# Nanobody mutants against a copper-binding four-helix bundle

The binder covered a mostly helical patch on a four-helix bundle copper-binding protein from *Subtercola vilae*. The patch combined a tryptophan and aliphatic side chains with a few charged residues. The binder was a 112-residue nanobody (VHH), numbered here sequentially and not by an antibody scheme.

Target sequence: MNVESLLSIVLSVEIVNAREALWAQLSECIDACAIASEAATDCADECVRFDCDAGSRSVFLLTLDCMAICDAVATSLQHFTGAYPDVTRAIVTGCRSVVETCVWAGLNAHRPGAGHLFWIASCARVERACSKLLQALDTRFEST

Starting nanobody: EVQLVESGGGLVQAGGSLRLSCVASGIGANVDNSAWYRQPPGNERDWVATIYAGKPRYADSVKGRFTVSRDNAKNTLYLQMNSLEPEDTATYYCWDIDENIWGQGTLVTVSS

Co-folded model of the target and the binder:
């Protein structure tokens, strides 16, 4: 009997179903964060190279925060076991707040480039993924 | 595949009003996170208004004159444009932020 078969026997059906239900939300959030981090990097590089105005400099600082939190969330979710759902909830909540701010700041900066619009869309995808994951965490792991 | 179709554009006198519609269709279509942009003749596309995360926001040039709204049952985004000025003349586009897709646009012409 392999380790995965033993875990299925030892773990309750509810725990296995929670992992399966969360798998979709975890995978989407990881993928969305990876895409948004790369898009933020591209936006930051463009801002450095093309001498941004004051509105674009504010967005530059947010692209740094976007990269940092999205990378941290993707790493954390790749290691998700359900043992510490409050830690997961905290980092995903922080990510949601950062990327929502990025969407609004990106819209206000009013840059016409396709890369800028892609970054905004990728942040919106992260926000949606974070929200769905937080709902799933609340359903499966009652907050204390 | 989500598709967006704008309608409601036309010719209107300065001071007049128009309501634009953007219908989202296709599997998973919604208008939860959507924006209006406009492209004046010979110029770049400009942001007009957004609904995102349940909140509406507006460009300074249209605040108090334009209202963005939505009807989720119809998957339709609206832009109510009041007190129109000749500088509002543009092709208006809706943008699905989540899917990163655009409609084909609807032309608004404001005559003096």
């Amino acid at each position: 009997m392999n380790v995965e078969s033993l875990l299925s026997i030892v773990l309750s059906v509810e725990i296995v179903n929670a992992r399966e239900a969360l798998w979709a939300q975890l995978s989407e959030c990881i993928d969305a964060c990876a895409i948004a981090s790369e898009a933020a990097t591209d936006c930051a590089d463009e801002c450095v190279r093309f001498d941004c105005d004051a509105g674009s400099r504010s967005v530059f600082l947010l692209t740094l925060d976007c990269m940092a939190i999205c990378d941290a969330v993707a790493t954390s979710l790749q290691h998700f076991t359900g043992a510490y759902p409050d830690v997961t909830r905290a980092i995903v909540t922080g990510c949601r707040s950062v990327v929502e701010t990025c969407v609004w700041a990106g819209l206000n900066a009013h840059r016409p480039g396709a890369g800028h619009l892609f970054w905004i869309a990728s942040c919106a995808r992260v926000e949606r993924a974070c929200s769905k994951l937080l709902q799933a965490l609340d359903t499966r792991f009652e907050s204390t | 595949e989500v598709q967006l179709v704008e309608s409601g554009g036309g010719l209107v006198q300065a001071g007049g009003s128009l309501r634009l519609s953007c219908v989202a269709s296709g599997i998973g279509a919604n208008v939860d996170n959507s924006a209006w942009y406009r492209q004046p003749p010979g110029n770049e596309r400009d942001w007009v208004a957004t609904i995102y995360a349940g909140k509406p926001r507006y460009a300074d040039s249209v605040k108090g004159r334009f209202t963005v709204s939505r009807d989720n049952a119809k998957n339709t985004l609206y832009l109510q444009m009041n007190s129109l000025e000749p500088e509002d003349t543009a092709t208006y586009y809706c943008w699905d932020i989540d899917e990163n897709i655009w409609g084909q646009g609807t032309l608004v012409t404001v005559s003096s």

All structures and effects came from computation, and none was measured experimentally. Each mutant was made from the current lead, the best design up to that point, and compared with it. Mutations always refer to the nanobody.

## Y52D/A53Q

Y52D/A53Q was predicted to diminish binding sharply. In CDR2 of the starting design, Tyr52 lay against target Glu100, Val103, Trp104 and Ala124, while Ala53 only grazed Glu100. The mutant could not be placed reliably, so its contacts were unknown. Trading a ring for a carboxylate near Glu100 may have cost packing and added repulsion, though Gln53 could also have contributed.

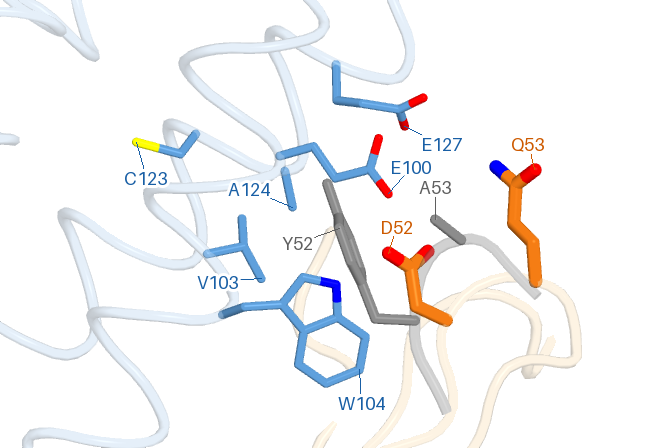
Y52D/A53Q laid onto the earlier design's pose near target Glu100, Val103 and Trp104, with old side chains gray, new ones orange and target residues blue. These views use one predicted model apiece and draw its polar contacts as dashes; some don't hold up in repeat predictions, and the text doesn't count them.

## Y52Q/N100H

With Y52Q/N100H, predicted binding was greatly reduced. The nanobody's Asn100, in CDR3, had touched target Ala121, but the model found no dependable arrangement for the mutant. Glutamine is neutral, yet it lacks the flat face that Tyr52 offered to target Val103 and Trp104. Its effect could not be separated from that of the histidine.

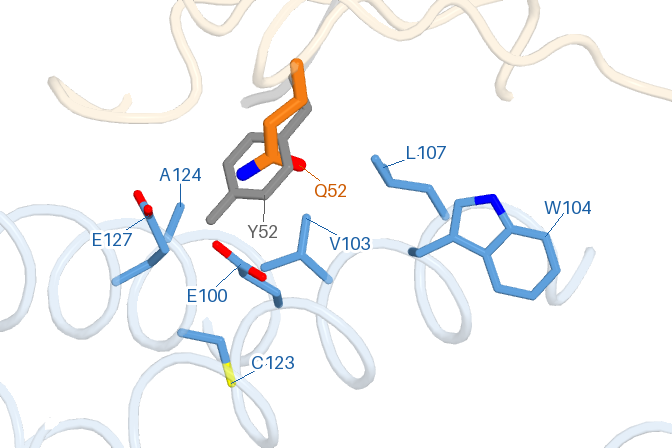
Y52Q with target Glu100, Val103, Trp104 and Ala124.

## I97V

I97V left predicted binding essentially unchanged. Ile97 in CDR3 only brushed target Ile120, Ala121 and Ala124, and valine did the same, so the missing carbon apparently contributed little. The starting design remained the current lead.

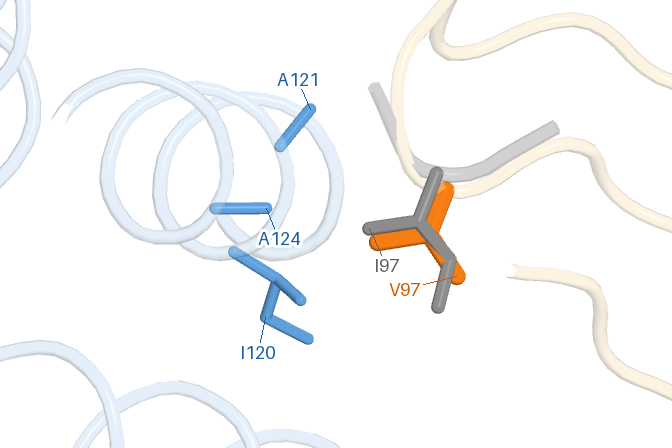
I97V with target Ile120, Ala121 and Ala124.

## Y52K/A53L

The Y52K/A53L mutant was expected to be a much weaker binder. Its position on the target was uncertain. Lysine might in principle have paired with target Glu100, but a flexible, charged chain was probably a poor substitute for the ring beside Val103 and Trp104. The added bulk of Leu53 was not tested separately.

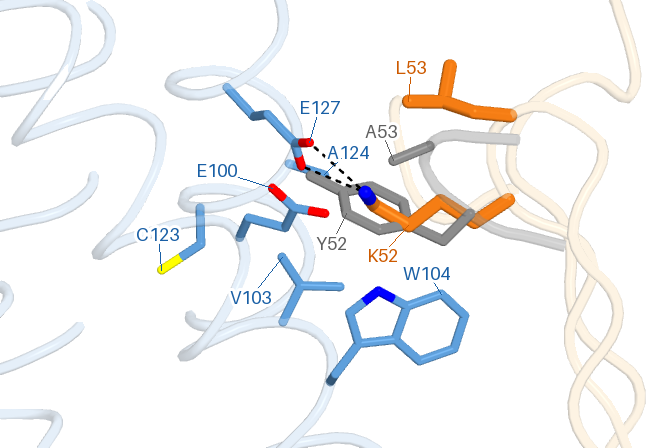
Y52K/A53L with target Glu100, Val103, Trp104 and Glu127.

## Y52N/I97Q

Predicted binding fell steeply with Y52N/I97Q, and no trustworthy binding mode emerged. Both mutations put polar amides where largely nonpolar side chains had faced the target around Ala124. Tyr52 had made the firmer contacts, so its loss was the likelier cause.

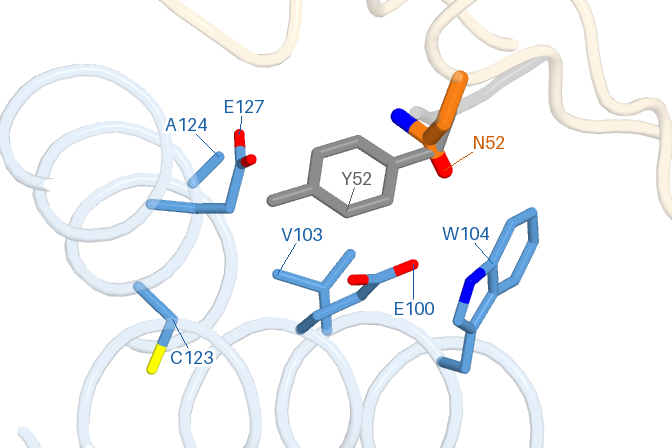
Y52N laid onto the earlier design's pose near target Glu100, Val103 and Trp104.

## P56K

P56K improved predicted binding and became the current lead. Neither proline nor lysine at this CDR2 position kept a steady contact with the target, but the nanobody's framework Trp47 gained one with target Leu107. Removing proline's backbone constraint may have let the nanobody settle differently, although the contacts did not establish a mechanism.

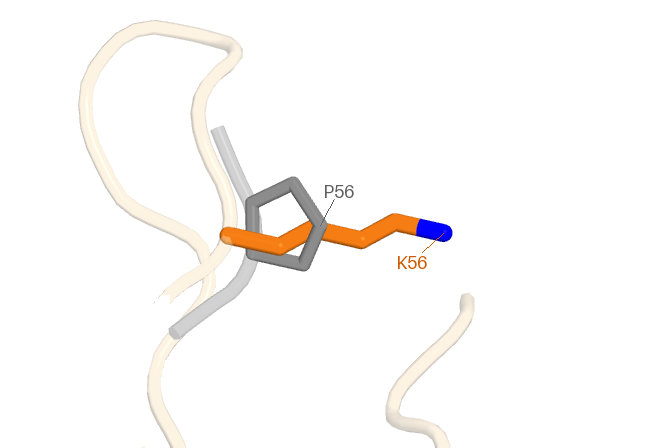
P56K, with no target residue near enough to be drawn.

## Y52L/W95V

Y52L/W95V was expected to be a weaker binder than the current lead. The nanobody adopted a different orientation, with Leu52 leaving the tyrosine's site for target Leu107, Leu117, Ile120 and Ala121. In CDR3, Trp95 had rested on target Leu117 and Ile120, whereas Val95 made no lasting contact. Smaller aliphatic side chains seemed unable to hold the original arrangement.

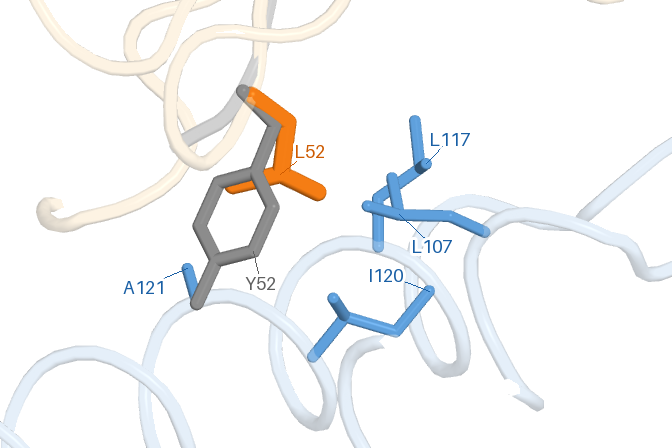
Y52L, with the old binder laid onto the new pose, near target Leu107, Leu117, Ile120 and Ala121.

## T50L/N100L

T50L/N100L was predicted to diminish binding severely, and the complex could not be modelled with confidence. Thr50 in CDR2 had sat against target Trp104 and Leu107, and the nanobody's Asn100 against Ala121. Leucine may have been too bulky at position 50, but either mutation could have been responsible.

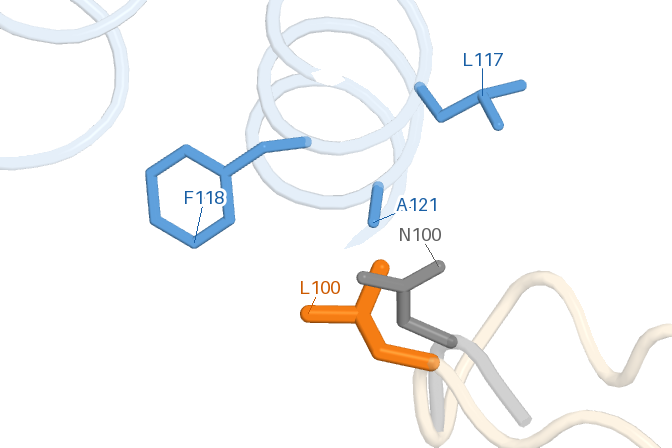
N100L with target Leu117, Phe118 and Ala121.

## T50V/Y52T

For T50V/Y52T, predicted binding was again far lower, with no reliable placement on the target. Valine kept roughly the shape of Thr50 without its hydroxyl, whereas threonine was much smaller than Tyr52. Both positions had touched target Trp104, and the missing ring was the more plausible problem.

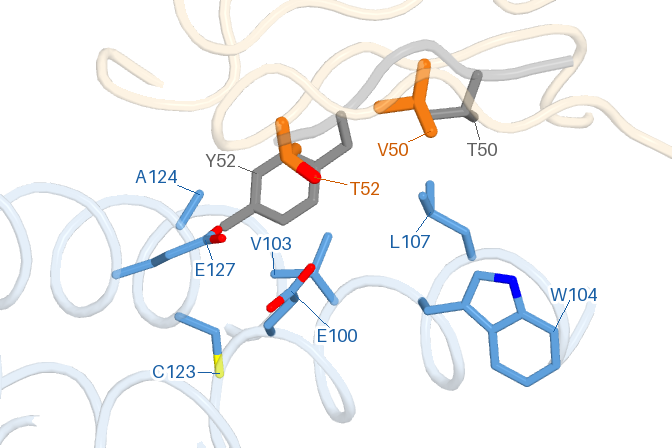
T50V/Y52T with target Val103, Trp104 and Leu107.

## N100W

N100W reduced predicted binding. Asparagine had touched only target Ala121, while tryptophan also reached Leu117 and Phe118. The wider contact did not explain the loss, though a large, rigid indole may have been awkward to accommodate there.

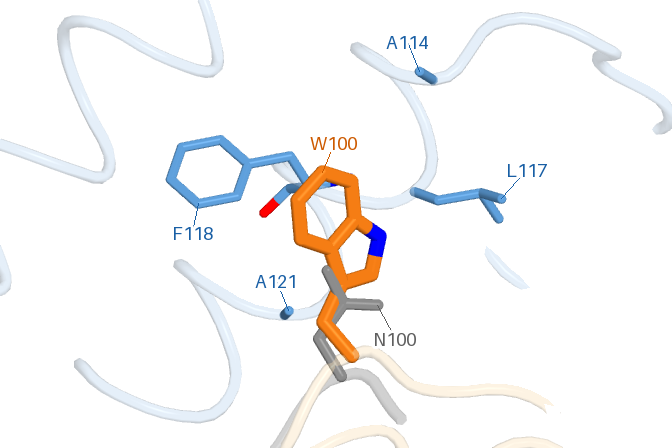
N100W with target Leu117, Phe118 and Ala121.

## S34M/A53T

S34M/A53T was predicted to boost binding, and both mutations joined P56K in the current lead. Where Ala53 had just skimmed target Glu100, Thr53 hydrogen-bonded to it and lay against both Glu100 and Glu127. A short hydroxyl side chain suits such an acidic edge. Position 34 in CDR1 had no stable target contact before or after, but an indirect contribution from methionine could not be excluded.

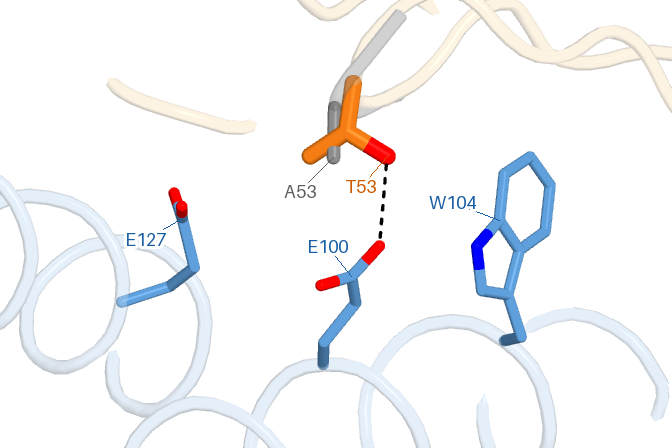
A53T with target Glu100, Trp104 and Glu127.

## Y52L

On its own, Y52L greatly reduced predicted binding. Leucine kept the contacts with target Val103 and Trp104 but lost Glu100 and Ala124. The nanobody shifted, and its Thr53 no longer rested against Glu100. Hydrophobicity alone appeared insufficient at position 52 without the reach and flat shape of a ring.

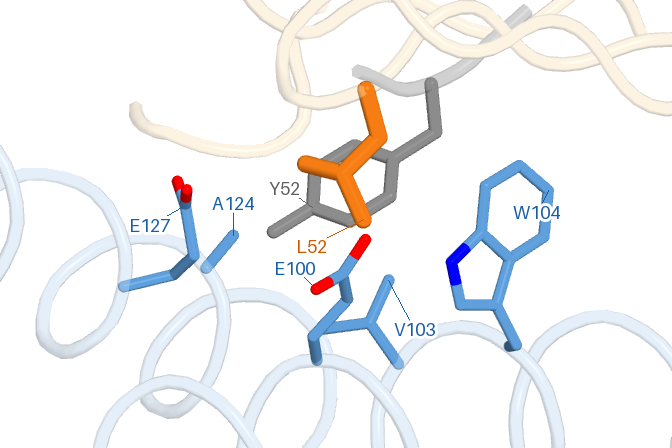
Y52L with target Glu100, Val103, Trp104 and Ala124.

## Y52F/N100M

The Y52F/N100M mutant was expected to be a stronger binder and took over as the current lead. Phe52 retained all of the tyrosine's partners and added target Glu127, suggesting that the hydroxyl was dispensable. The nanobody's Met100 kept target Ala121 and extended to Phe118, perhaps adapting to this nonpolar spot more easily than tryptophan had. The gain could not be assigned to either mutation alone.

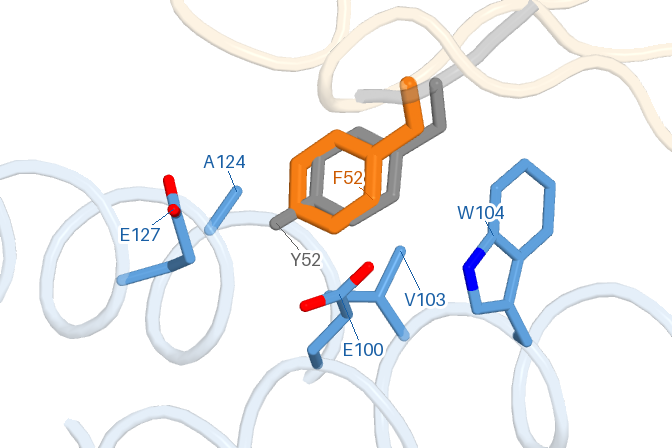
Y52F with target Glu100, Val103, Trp104, Ala124 and Glu127.

## R57L/I97L

R57L/I97L caused a large drop in predicted binding. Leu57 in CDR2 still touched target Trp104, as arginine had, and Leu97 settled against Ala124 in place of isoleucine's glancing contacts. These contacts did not account for the drop. One possibility was a lost cation–π interaction between Arg57 and the target's indole.

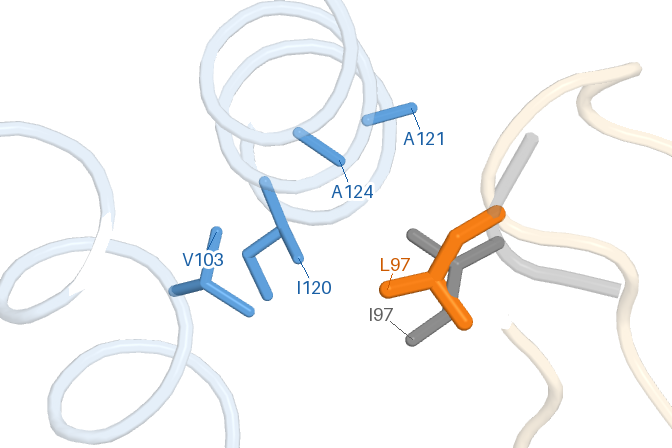
I97L with target Val103, Ile120, Ala121 and Ala124.

## F52M

Predicted binding was much reduced by F52M. Methionine reached target Val103 and Trp104 but gave up Glu100, Ala124 and Glu127. Elsewhere, the nanobody's Asp98 lost its packing against target Arg128, while its Glu44 picked up target Arg111. As with leucine, a nonaromatic side chain seemed to fill only part of the site.

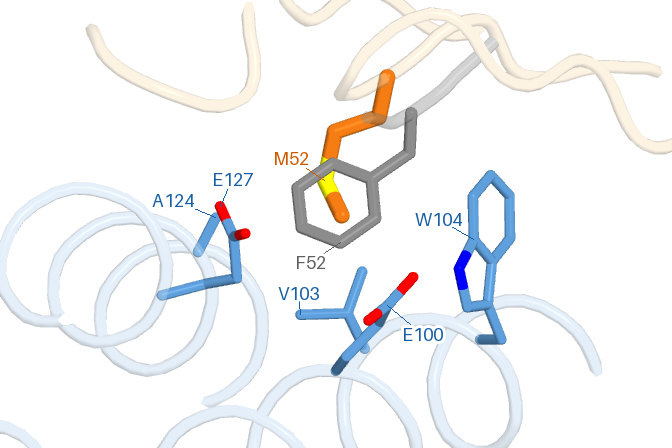
F52M with target Glu100, Val103, Trp104, Ala124 and Glu127.

## R57E/I97W

R57E/I97W was expected to bind far more weakly. Glu57 stayed against target Trp104, which the nanobody's Lys55 now also touched, and Trp97 spread over target Leu107, Leu117, Ile120, Ala121 and Ala124. However, the nanobody's Trp47 lost target Asn108, and its Trp95 lost Ile120. The new indole may have crowded out existing contacts, and the charge reversal at position 57 may also have been costly.

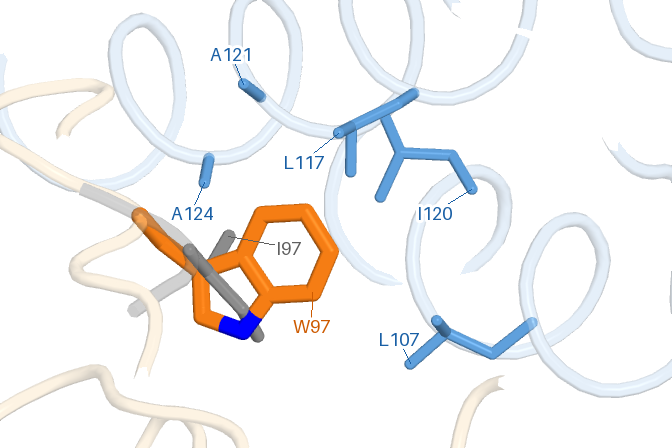
I97W with target Leu107, Leu117, Ile120, Ala121 and Ala124.

## The resulting nanobody

The best design carried S34M/Y52F/A53T/P56K/N100M. Its interface was modelled with confidence, and its predicted binding was greatly improved over the start.

Final sequence: EVQLVESGGGLVQAGGSLRLSCVASGIGANVDNMAWYRQPPGNERDWVATIFTGKKRYADSVKGRFTVSRDNAKNTLYLQMNSLEPEDTATYYCWDIDEMIWGQGTLVTVSS

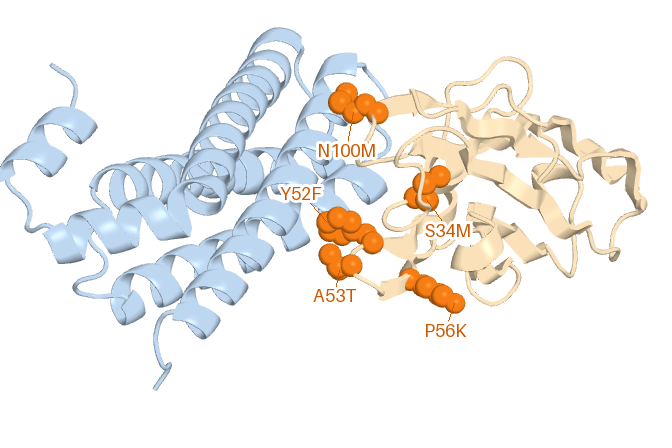
The final complex, with the target pale blue, the nanobody pale orange and the side chains that differ from the start as orange spheres.

## What the predictions favored

Above all, the predictions favored an aromatic ring at nanobody position 52, spanning target Glu100, Val103, Trp104 and Ala124. Phenylalanine and tyrosine both served. Leucine and methionine each weakened predicted binding greatly, and every pair of mutations that placed a polar or charged residue there did too.

Around that ring, the nanobody's Thr50 and Arg57 met target Trp104, and its framework Tyr37 and Trp47 covered Leu107. Its Trp95 and Trp102 lay over target Leu117, while flexible, nonpolar Met100 reached Phe118 and Ala121. Positions 50, 57 and 95 were changed only in pairs, always with lower predicted binding, so keeping them was the cautious choice.

The target's charged residues were matched with polar partners. Its Glu100 took a hydrogen bond from Thr53 and a salt bridge from Lys55, and its Arg128 formed a salt bridge with Asp98. Away from direct contact, lysine was preferred to proline at nanobody position 56, and position 97 tolerated either isoleucine or valine.

Besides loss of the ring at 52, the main thing to avoid was bulk added simply for coverage. Tryptophan at nanobody position 100, or at 97 alongside R57E, touched more of the target yet reduced predicted binding.